# Side-chain replacements in a minibinder against a four-helix bundle copper-binding protein

The binder covered a largely helical surface on a four-helix bundle copper-binding protein from Verrucomicrobiota, where exposed leucines, a proline and a tyrosine were bordered by charged side chains. All structures and outcomes below came from computational prediction and assessment of the interface, and none was measured.

Target sequence: MWPPKFSDCIEACNTARRRCERLVTTALAQPDVNVVAATIAIARDCSRIATLTTQLLERGSKYAYPLCDLCAHACEELAKACDKHADIEAFSRCGEACRKCAQECGKLAKMKKPAKR

Starting binder, 94 residues: NGDSEEDEKKRTIKELFILADKLVPKLSKMTLDEVEQKLKDIIEVMKPISLSFTFIFLVIVAVRAEQAGYKEVGAVTMKVINEFARKYMNAPDN

Folding the sequences together gives this model.
């Protein structure tokens, strides 16, 4: 039986990663890139962190849990940054994906200790 | 109690980002052997406190080094992360 909570978190992290990459591309094409530069930096952090998180989850590593804490933190920060530019569709979509990713990572981080056997 | 623990965790992760931002420029001025040894020294200080936050800190350092354009520093840090995970966290080689 697949662990269903890993599957939801992996899917959310992959969606967030793709939205982060789309956000960076869109942001670099903006007329005044300086206005969105901080958001680009956060998005690149999130993309890399989400990638590492999915790799550990796919391998079944119990040490994915501390990385879930980091991923949730990075996604929450990116969602806040995206809200400042919500009129740009790529930012609004990235913020939505990041909130879902933070929620799913947060669920797993709270489960970090296995049930007693 | 869980709210206080969650708030402390968020504060710790924020502090680790601050520490990484101070550390990465210093690593960029070292030889790669010096970078590796510095990271191992940091691990020895941090791991008795928390294996989880040690792992998190190393990941943040790798991410920030890569973002800053210090690709070789990033690569050495990833090597150290993989060794740390294998030795202390039972993760397979990548």
């Amino acid at each position: 039986m697949w662990p269903p909570k890993f599957s939801d978190c992996i899917e959310a992290c992959n969606t967030a990663r793709r939205r982060c990459e789309r956000l960076v591309t869109t942001a670099l094409a903006q007329p005044d890139v300086n206005v969105v530069a901080a958001t680009i930096a956060i998005a690149r952090d999130c993309s890399r962190i989400a990638t590492l998180t999915t790799q550990l989850l796919e391998r079944g590593s119990k040490y994915a849990y501390p990385l879930c804490d980091l991923c949730a933190h990075a996604c929450e920060e990116l969602a806040k940054a995206c809200d400042k530019h919500a009129d740009i569709e790529a930012f609004s979509r990235c913020g939505e994906a990041c909130r879902k990713c933070a929620q799913e990572c947060g669920k797993l981080a709270k489960m970090k200790k296995p049930a007693k056997r | 109690n869980g709210d206080s623990e969650e708030d402390e965790k968020k504060r710790t992760i924020k502090e680790l980002f601050i520490l990484a931002d101070k550390l990465v420029p210093k690593l960029s001025k070292m030889t790669l052997d010096e970078v590796e040894q510095k990271l191992k020294d940091i691990i020895e200080v941090m791991k008795p406190i928390s294996l989880s936050f040690t792992f998190i800190f190393l990941v943040i350092v790798a991410v920030r080094a890569e973002q800053a354009g210090y690709k070789e520093v990033g690569a050495v840090t990833m090597k150290v992360i993989n060794e740390f995970a294998r030795k202390y966290m039972n993760a397979p080689d990548n």

Binder helix 3 initially ran from target Pro66, across Leu67 and Leu70, to Asp45 and Arg48. Binder helix 1 lay against target Asp69, Leu70 and His73. Every replacement was made in the binder, on the current lead, beginning with this design.

## Glutamine 67 to arginine

Glutamine 67 to arginine gave what was likely a far better binder than the starting design. On helix 3, glutamine had hydrogen-bonded to target Asp45 and to the backbone of target Ala41. Arginine kept the backbone bond, packed against both residues and formed a salt bridge with Asp45. Pairing its charged guanidinium group with the carboxylate probably explained the gain. This mutant became the current lead.

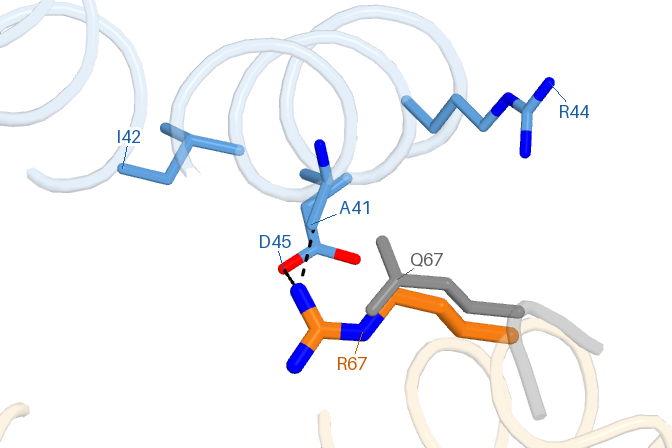
Glutamine 67 (gray, old) to arginine (orange, new), with target Ala41, Ile42, Arg44 and Asp45 in blue. These views use one predicted model apiece and draw its polar contacts as dashes; only those that persist from model to model count as bonds in the text.

## Leucine 51 to valine

The sequence containing leucine 51 to valine was predicted to bind about as tightly as the current lead. Neither side chain at this helix 3 position touched the target consistently, although binder Phe55 lost its contact with target Pro66. Leucine was retained.

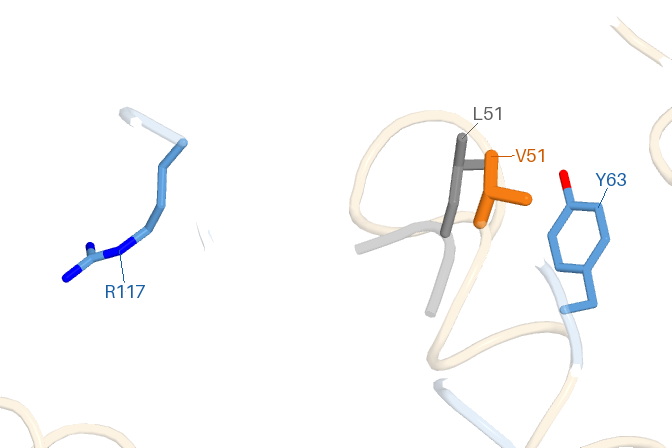
Leucine 51 to valine, with target Tyr63 and Arg117.

## Phenylalanine 17 to methionine, isoleucine 56 to methionine and valine 59 to isoleucine

Incorporating these three replacements was expected to reduce affinity. Binder Met17 on helix 1 and Met56 on helix 3 both lost the contact their predecessors had made with target Leu70, and Met56 touched target Asp69 instead. Binder Ile59 added a contact with target Leu52. Poorer burial of Leu70 may have outweighed that addition, and the mutant was discarded.

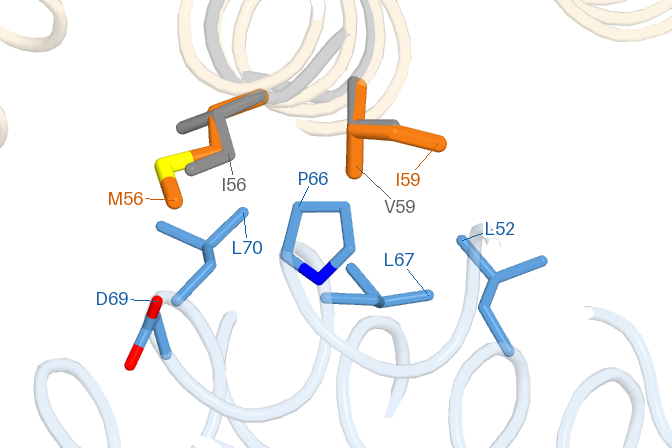
Valine 59 to isoleucine and isoleucine 56 to methionine, with target Leu52, Pro66, Leu67, Asp69 and Leu70.

## Isoleucine 56 to glutamine, arginine 67 to glutamine and tyrosine 88 to glutamate

This variant was modelled as a worse binder than the current lead and was set aside. Polar binder Gln56 hydrogen-bonded to the backbone of target Pro66 but left Leu70, while binder Gln67 reduced the salt bridge with target Asp45 to a hydrogen bond. On helix 4, binder Glu88 gained contacts with target Lys62 and Tyr63, apparently without compensating.

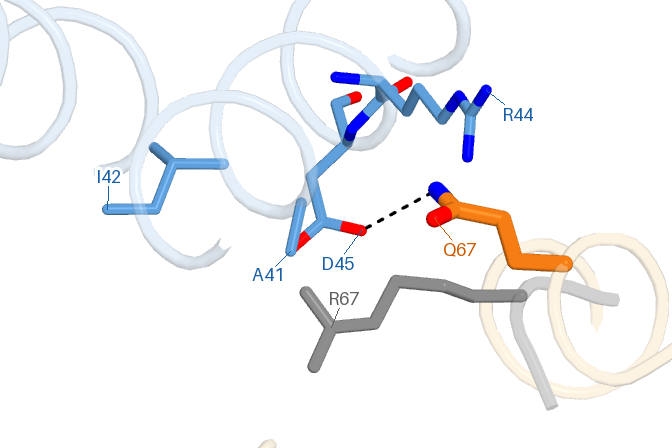
Arginine 67 to glutamine, with target Ala41, Ile42, Arg44 and Asp45.

## Isoleucine 56 to glutamine and valine 63 to histidine

Together, these replacements likely made a far poorer binder than the current lead, and neither was kept. The mutant could not be placed reliably on the target, so its contacts were unknown. Binder Val63 had fitted against target Asp45 and Arg48, where histidine may have been too bulky, but binder position 56 had also lost its hydrophobic side chain.

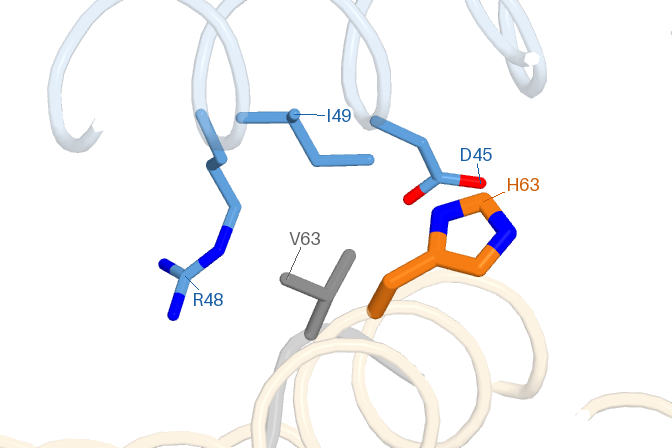
Valine 63 to histidine, with target Asp45, Arg48 and Ile49.

## Glutamate 6 to arginine and methionine 89 to phenylalanine

The sequence containing this pair was predicted to bind more loosely and was dropped. Binder Arg6, on helix 1, brought a positive charge close to target Lys110. In the loop after helix 4, binder Phe89 packed against target Ser61 and Tyr63 but lacked the backbone hydrogen bonds that Met89 had made with target Lys62 and Tyr63. Either change could have been responsible.

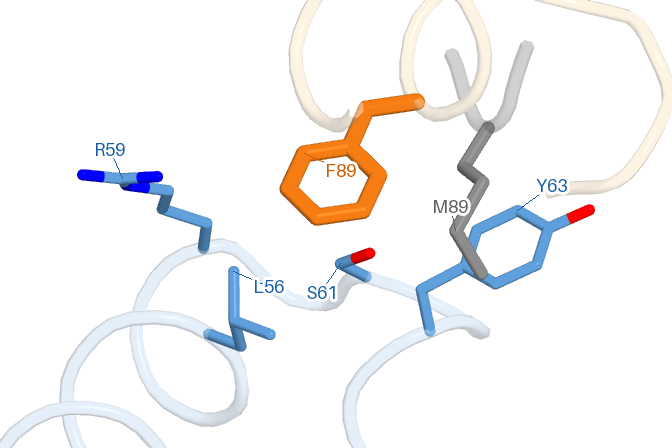
Methionine 89 to phenylalanine, with target Leu56, Arg59, Ser61 and Tyr63 and the old binder superposed on the new pose.

## Isoleucine 60 to leucine and arginine 67 to phenylalanine

Incorporating both replacements was expected to reduce affinity sharply. Binder Leu60 still touched target Leu70, but binder Phe67 lay against target Arg44 and Arg48, abandoning Ala41 and Asp45. The lost salt bridge was a plausible cause, although binder Phe55 and Val63 also shed contacts. The current lead stood.

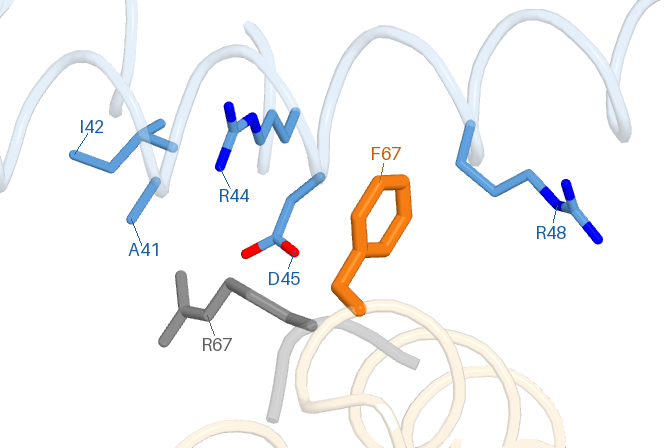
Arginine 67 to phenylalanine, with target Ala41, Ile42, Arg44, Asp45 and Arg48.

## Glutamate 66 to leucine and arginine 67 to alanine

This variant was a far worse predicted binder than the current lead and was not carried forward. Binder Leu66 offered target Arg48 only nonpolar contact in place of a salt bridge, and binder Ala67 scarcely reached target Asp45. Neighboring target charges thus each lost a partner, which probably accounted for the decline.

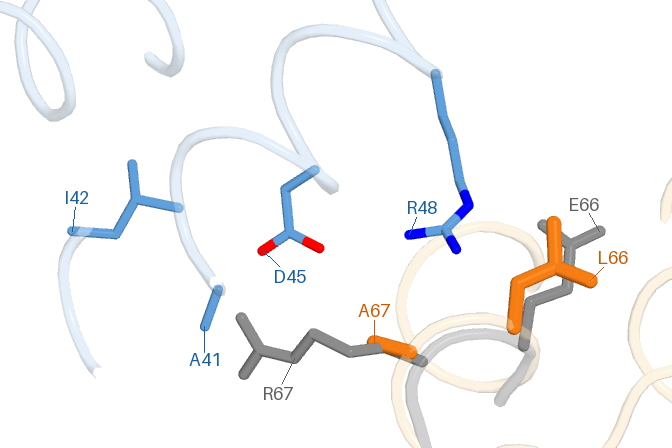
Arginine 67 to alanine and glutamate 66 to leucine, with target Ala41, Ile42, Asp45 and Arg48.

## Proline 48 to histidine and aspartate 93 to serine

These replacements left the binder likely on par with the current lead, and were not adopted. Binder position 48, on helix 2, stayed clear of the interface. Near the C terminus, binder Ser93 gave up only a glancing contact with target Gly60 and Lys62.

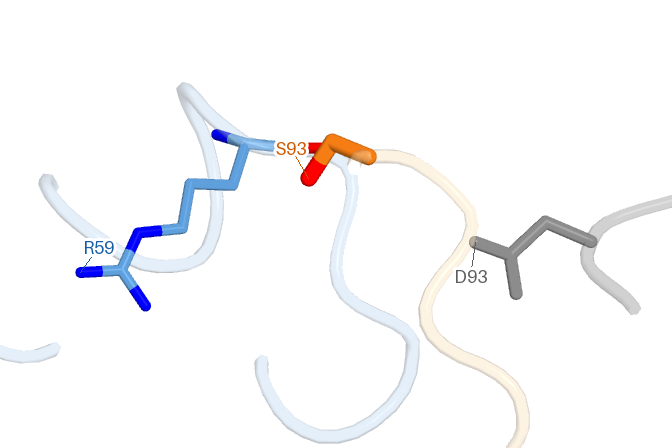
Aspartate 93 to serine, with target Arg59 and the old binder superposed on the new pose.

## Phenylalanine 55 to serine and alanine 62 to leucine

The sequence containing these helix 3 replacements was predicted to bind more tightly and became the current lead. Binder Ser55 gave up the ring's contacts with target Leu56 and Leu67, but packed against target Tyr63 and made a backbone hydrogen bond with it. Binder Val59, Ile81 and Phe84 also gained contact with that tyrosine, suggesting that removing phenylalanine had made room for it. Binder Leu62 only grazed target Arg48 and Leu52, but its contribution could not be separated.

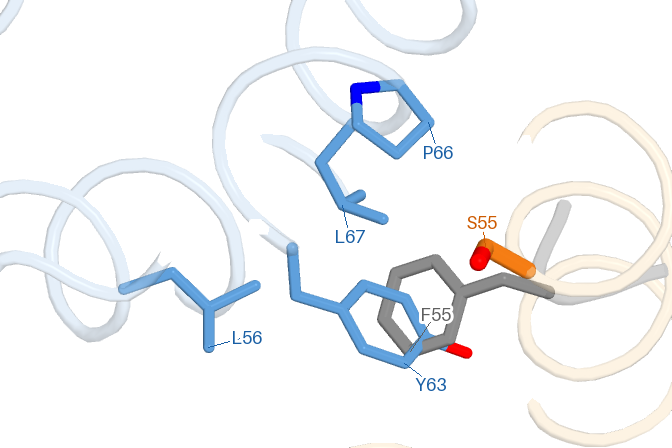
Phenylalanine 55 to serine, with target Leu56, Tyr63, Pro66 and Leu67.

## Serine 55 to methionine, alanine 85 to glutamate and methionine 89 to glutamate

Incorporating all three was expected to boost affinity, and this mutant became the current lead. On helix 4, binder Glu85 kept alanine's contact with target Tyr63 while adding a salt bridge to Arg59 and a hydrogen bond to Ser61. Flexible binder Met55 still packed against Tyr63, and binder Glu89 traded methionine's packing for a backbone hydrogen bond with target Lys62. Acidic side chains plausibly suited this basic patch, though no replacement was tested alone.

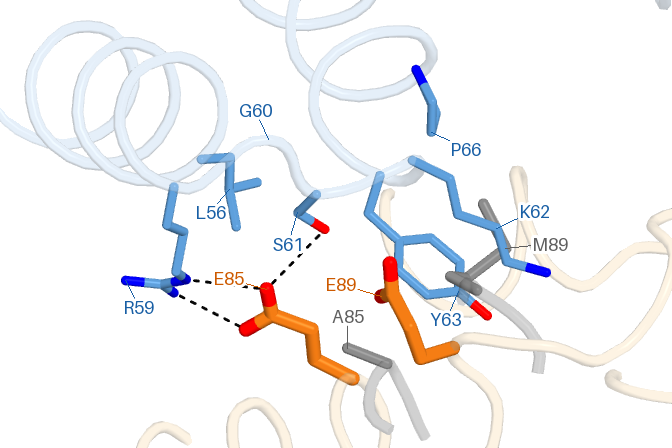
Methionine 89 to glutamate and alanine 85 to glutamate, with target Leu56, Arg59, Gly60, Ser61, Lys62, Tyr63 and Pro66.

## Leucine 51 to methionine and tyrosine 88 to threonine

This variant was modelled as about as good a binder as the current lead, which was retained. Binder position 51, by now against target Tyr63, kept that contact as methionine. Binder Thr88, like the tyrosine before it, hydrogen-bonded with target Lys62 and Tyr63, so an aromatic ring seemed unnecessary there.

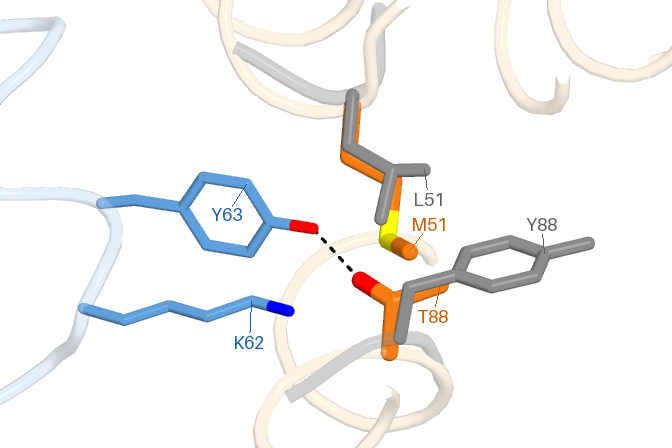
Tyrosine 88 to threonine and leucine 51 to methionine, with target Lys62 and Tyr63.

## Glutamate 66 to glutamine, arginine 67 to glutamine and glutamate 89 to phenylalanine

These replacements likely produced a far poorer binder than the current lead and were discarded. Binder Gln66 held target Arg48 by a hydrogen bond instead of a salt bridge, and binder Gln67 lost target Asp45. Binder Phe89 packed against target Lys62 and Tyr63, but the backbone hydrogen bonds at binder positions 88 and 89 disappeared. Neutral groups seemed poor substitutes for the charged ones.

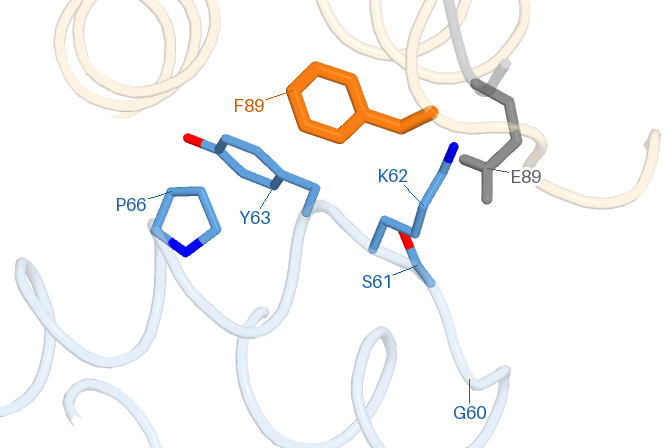
Glutamate 89 to phenylalanine, with target Gly60, Ser61, Lys62, Tyr63 and Pro66.

## Asparagine 82 to aspartate

The sequence containing asparagine 82 to aspartate bound with essentially unchanged predicted tightness. Both side chains on helix 4 merely brushed target Arg59, and the added charge formed no salt bridge. Asparagine was kept.

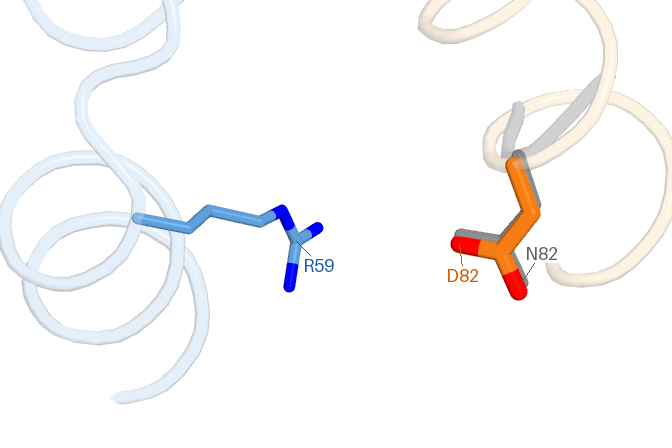
Asparagine 82 to aspartate, with target Arg59.

## Arginine 64 to methionine and arginine 67 to lysine

Incorporating this pair was expected to reduce affinity greatly, and it was not kept. Both binder arginines had formed salt bridges with target Asp45, whereas neither new side chain stayed in contact with the target. Lysine preserved the charge, suggesting that arginine's reach and geometry also mattered, although the loss of binder Arg64 confounded the comparison.

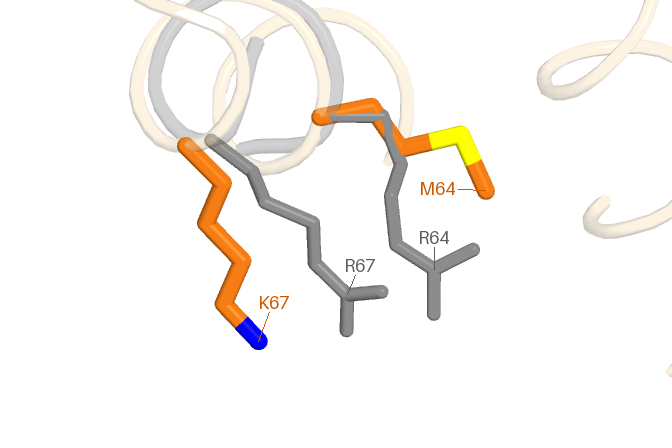
Arginine 67 to lysine and arginine 64 to methionine, with the old binder superposed on the new pose and no target residue near enough to draw.

## Leucine 51 to isoleucine, arginine 67 to glutamate and glutamate 89 to arginine

This variant was a worse predicted binder than the current lead and was dropped. Binder Ile51 preserved the contact with target Tyr63. Binder Glu67, however, faced target Asp45 with a like charge, and binder Arg89 lost the backbone hydrogen bond with target Lys62. Both charge reversals probably opposed the local target surface.

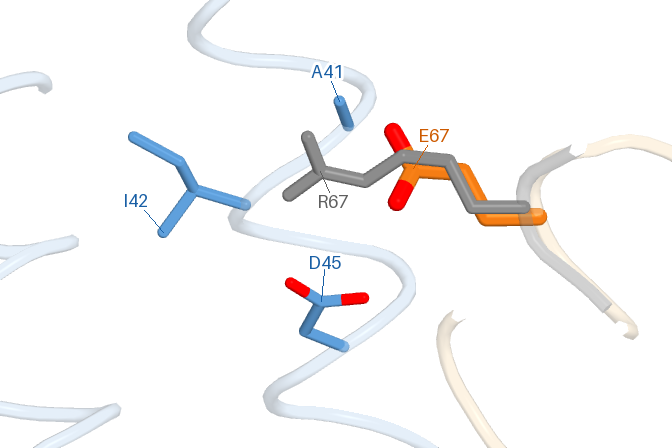
Arginine 67 to glutamate, with target Ala41, Ile42 and Asp45.

## Isoleucine 56 to alanine, leucine 62 to glutamine and glutamate 85 to lysine

Together, these likely gave a far poorer binder than the current lead, which stayed in place. Binder Ala56 lost target Pro66 and hardly touched Leu70, while binder Gln62 remained marginal. Binder Lys85 replaced the salt bridge to target Arg59 with a like-charge approach and lost Ser61 and Tyr63. Lost packing and repulsion may both have contributed.

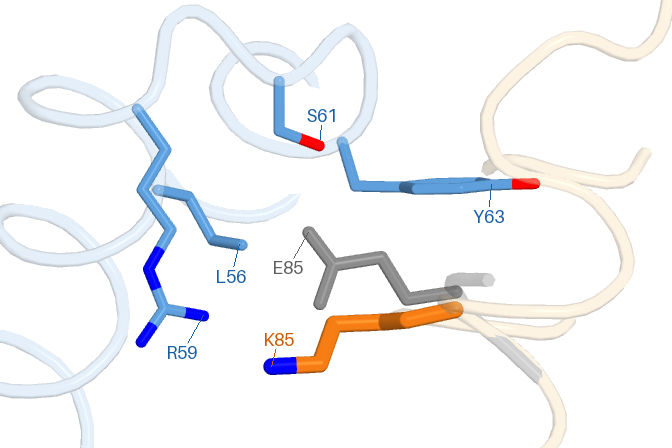
Glutamate 85 to lysine, with target Leu56, Arg59, Ser61 and Tyr63.

## The best design and the target's preferences

The best design combined glutamine 67 to arginine, phenylalanine 55 to methionine, alanine 62 to leucine, alanine 85 to glutamate and methionine 89 to glutamate. Its interface was modelled with confidence, and it was predicted to bind far better than the starting design.

Best sequence: NGDSEEDEKKRTIKELFILADKLVPKLSKMTLDEVEQKLKDIIEVMKPISLSFTMIFLVIVLVRAERAGYKEVGAVTMKVINEFERKYENAPDN

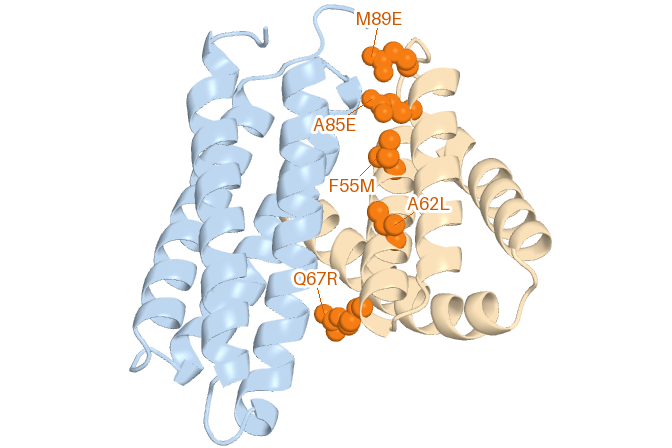
The whole final complex, with the target pale blue, the binder pale orange and side chains that differ from the start as orange spheres.

The predictions favored a hydrophobic center flanked by complementary charges. Binder Ile13, Phe17, Ile56, Val59 and Ile60 covered target Leu70, with compact Val63 further along helix 3. At one end, target Asp45 was best served by arginines at binder positions 64 and, most clearly, 67, and target Arg48 by glutamate at binder position 66. At the other, the predictions favored glutamates at binder positions 85 and 89, near target Arg59 and Lys62, and a nonaromatic residue at binder position 55 beside target Tyr63, though these preferences rested on combined replacements.

Binder positions 48, 51, 82, 88 and 93 appeared tolerant. The predictions argued against giving up the salt bridges, reversing charges at binder positions 67, 85 or 89, and uncovering target Leu70 by replacing binder Ile56.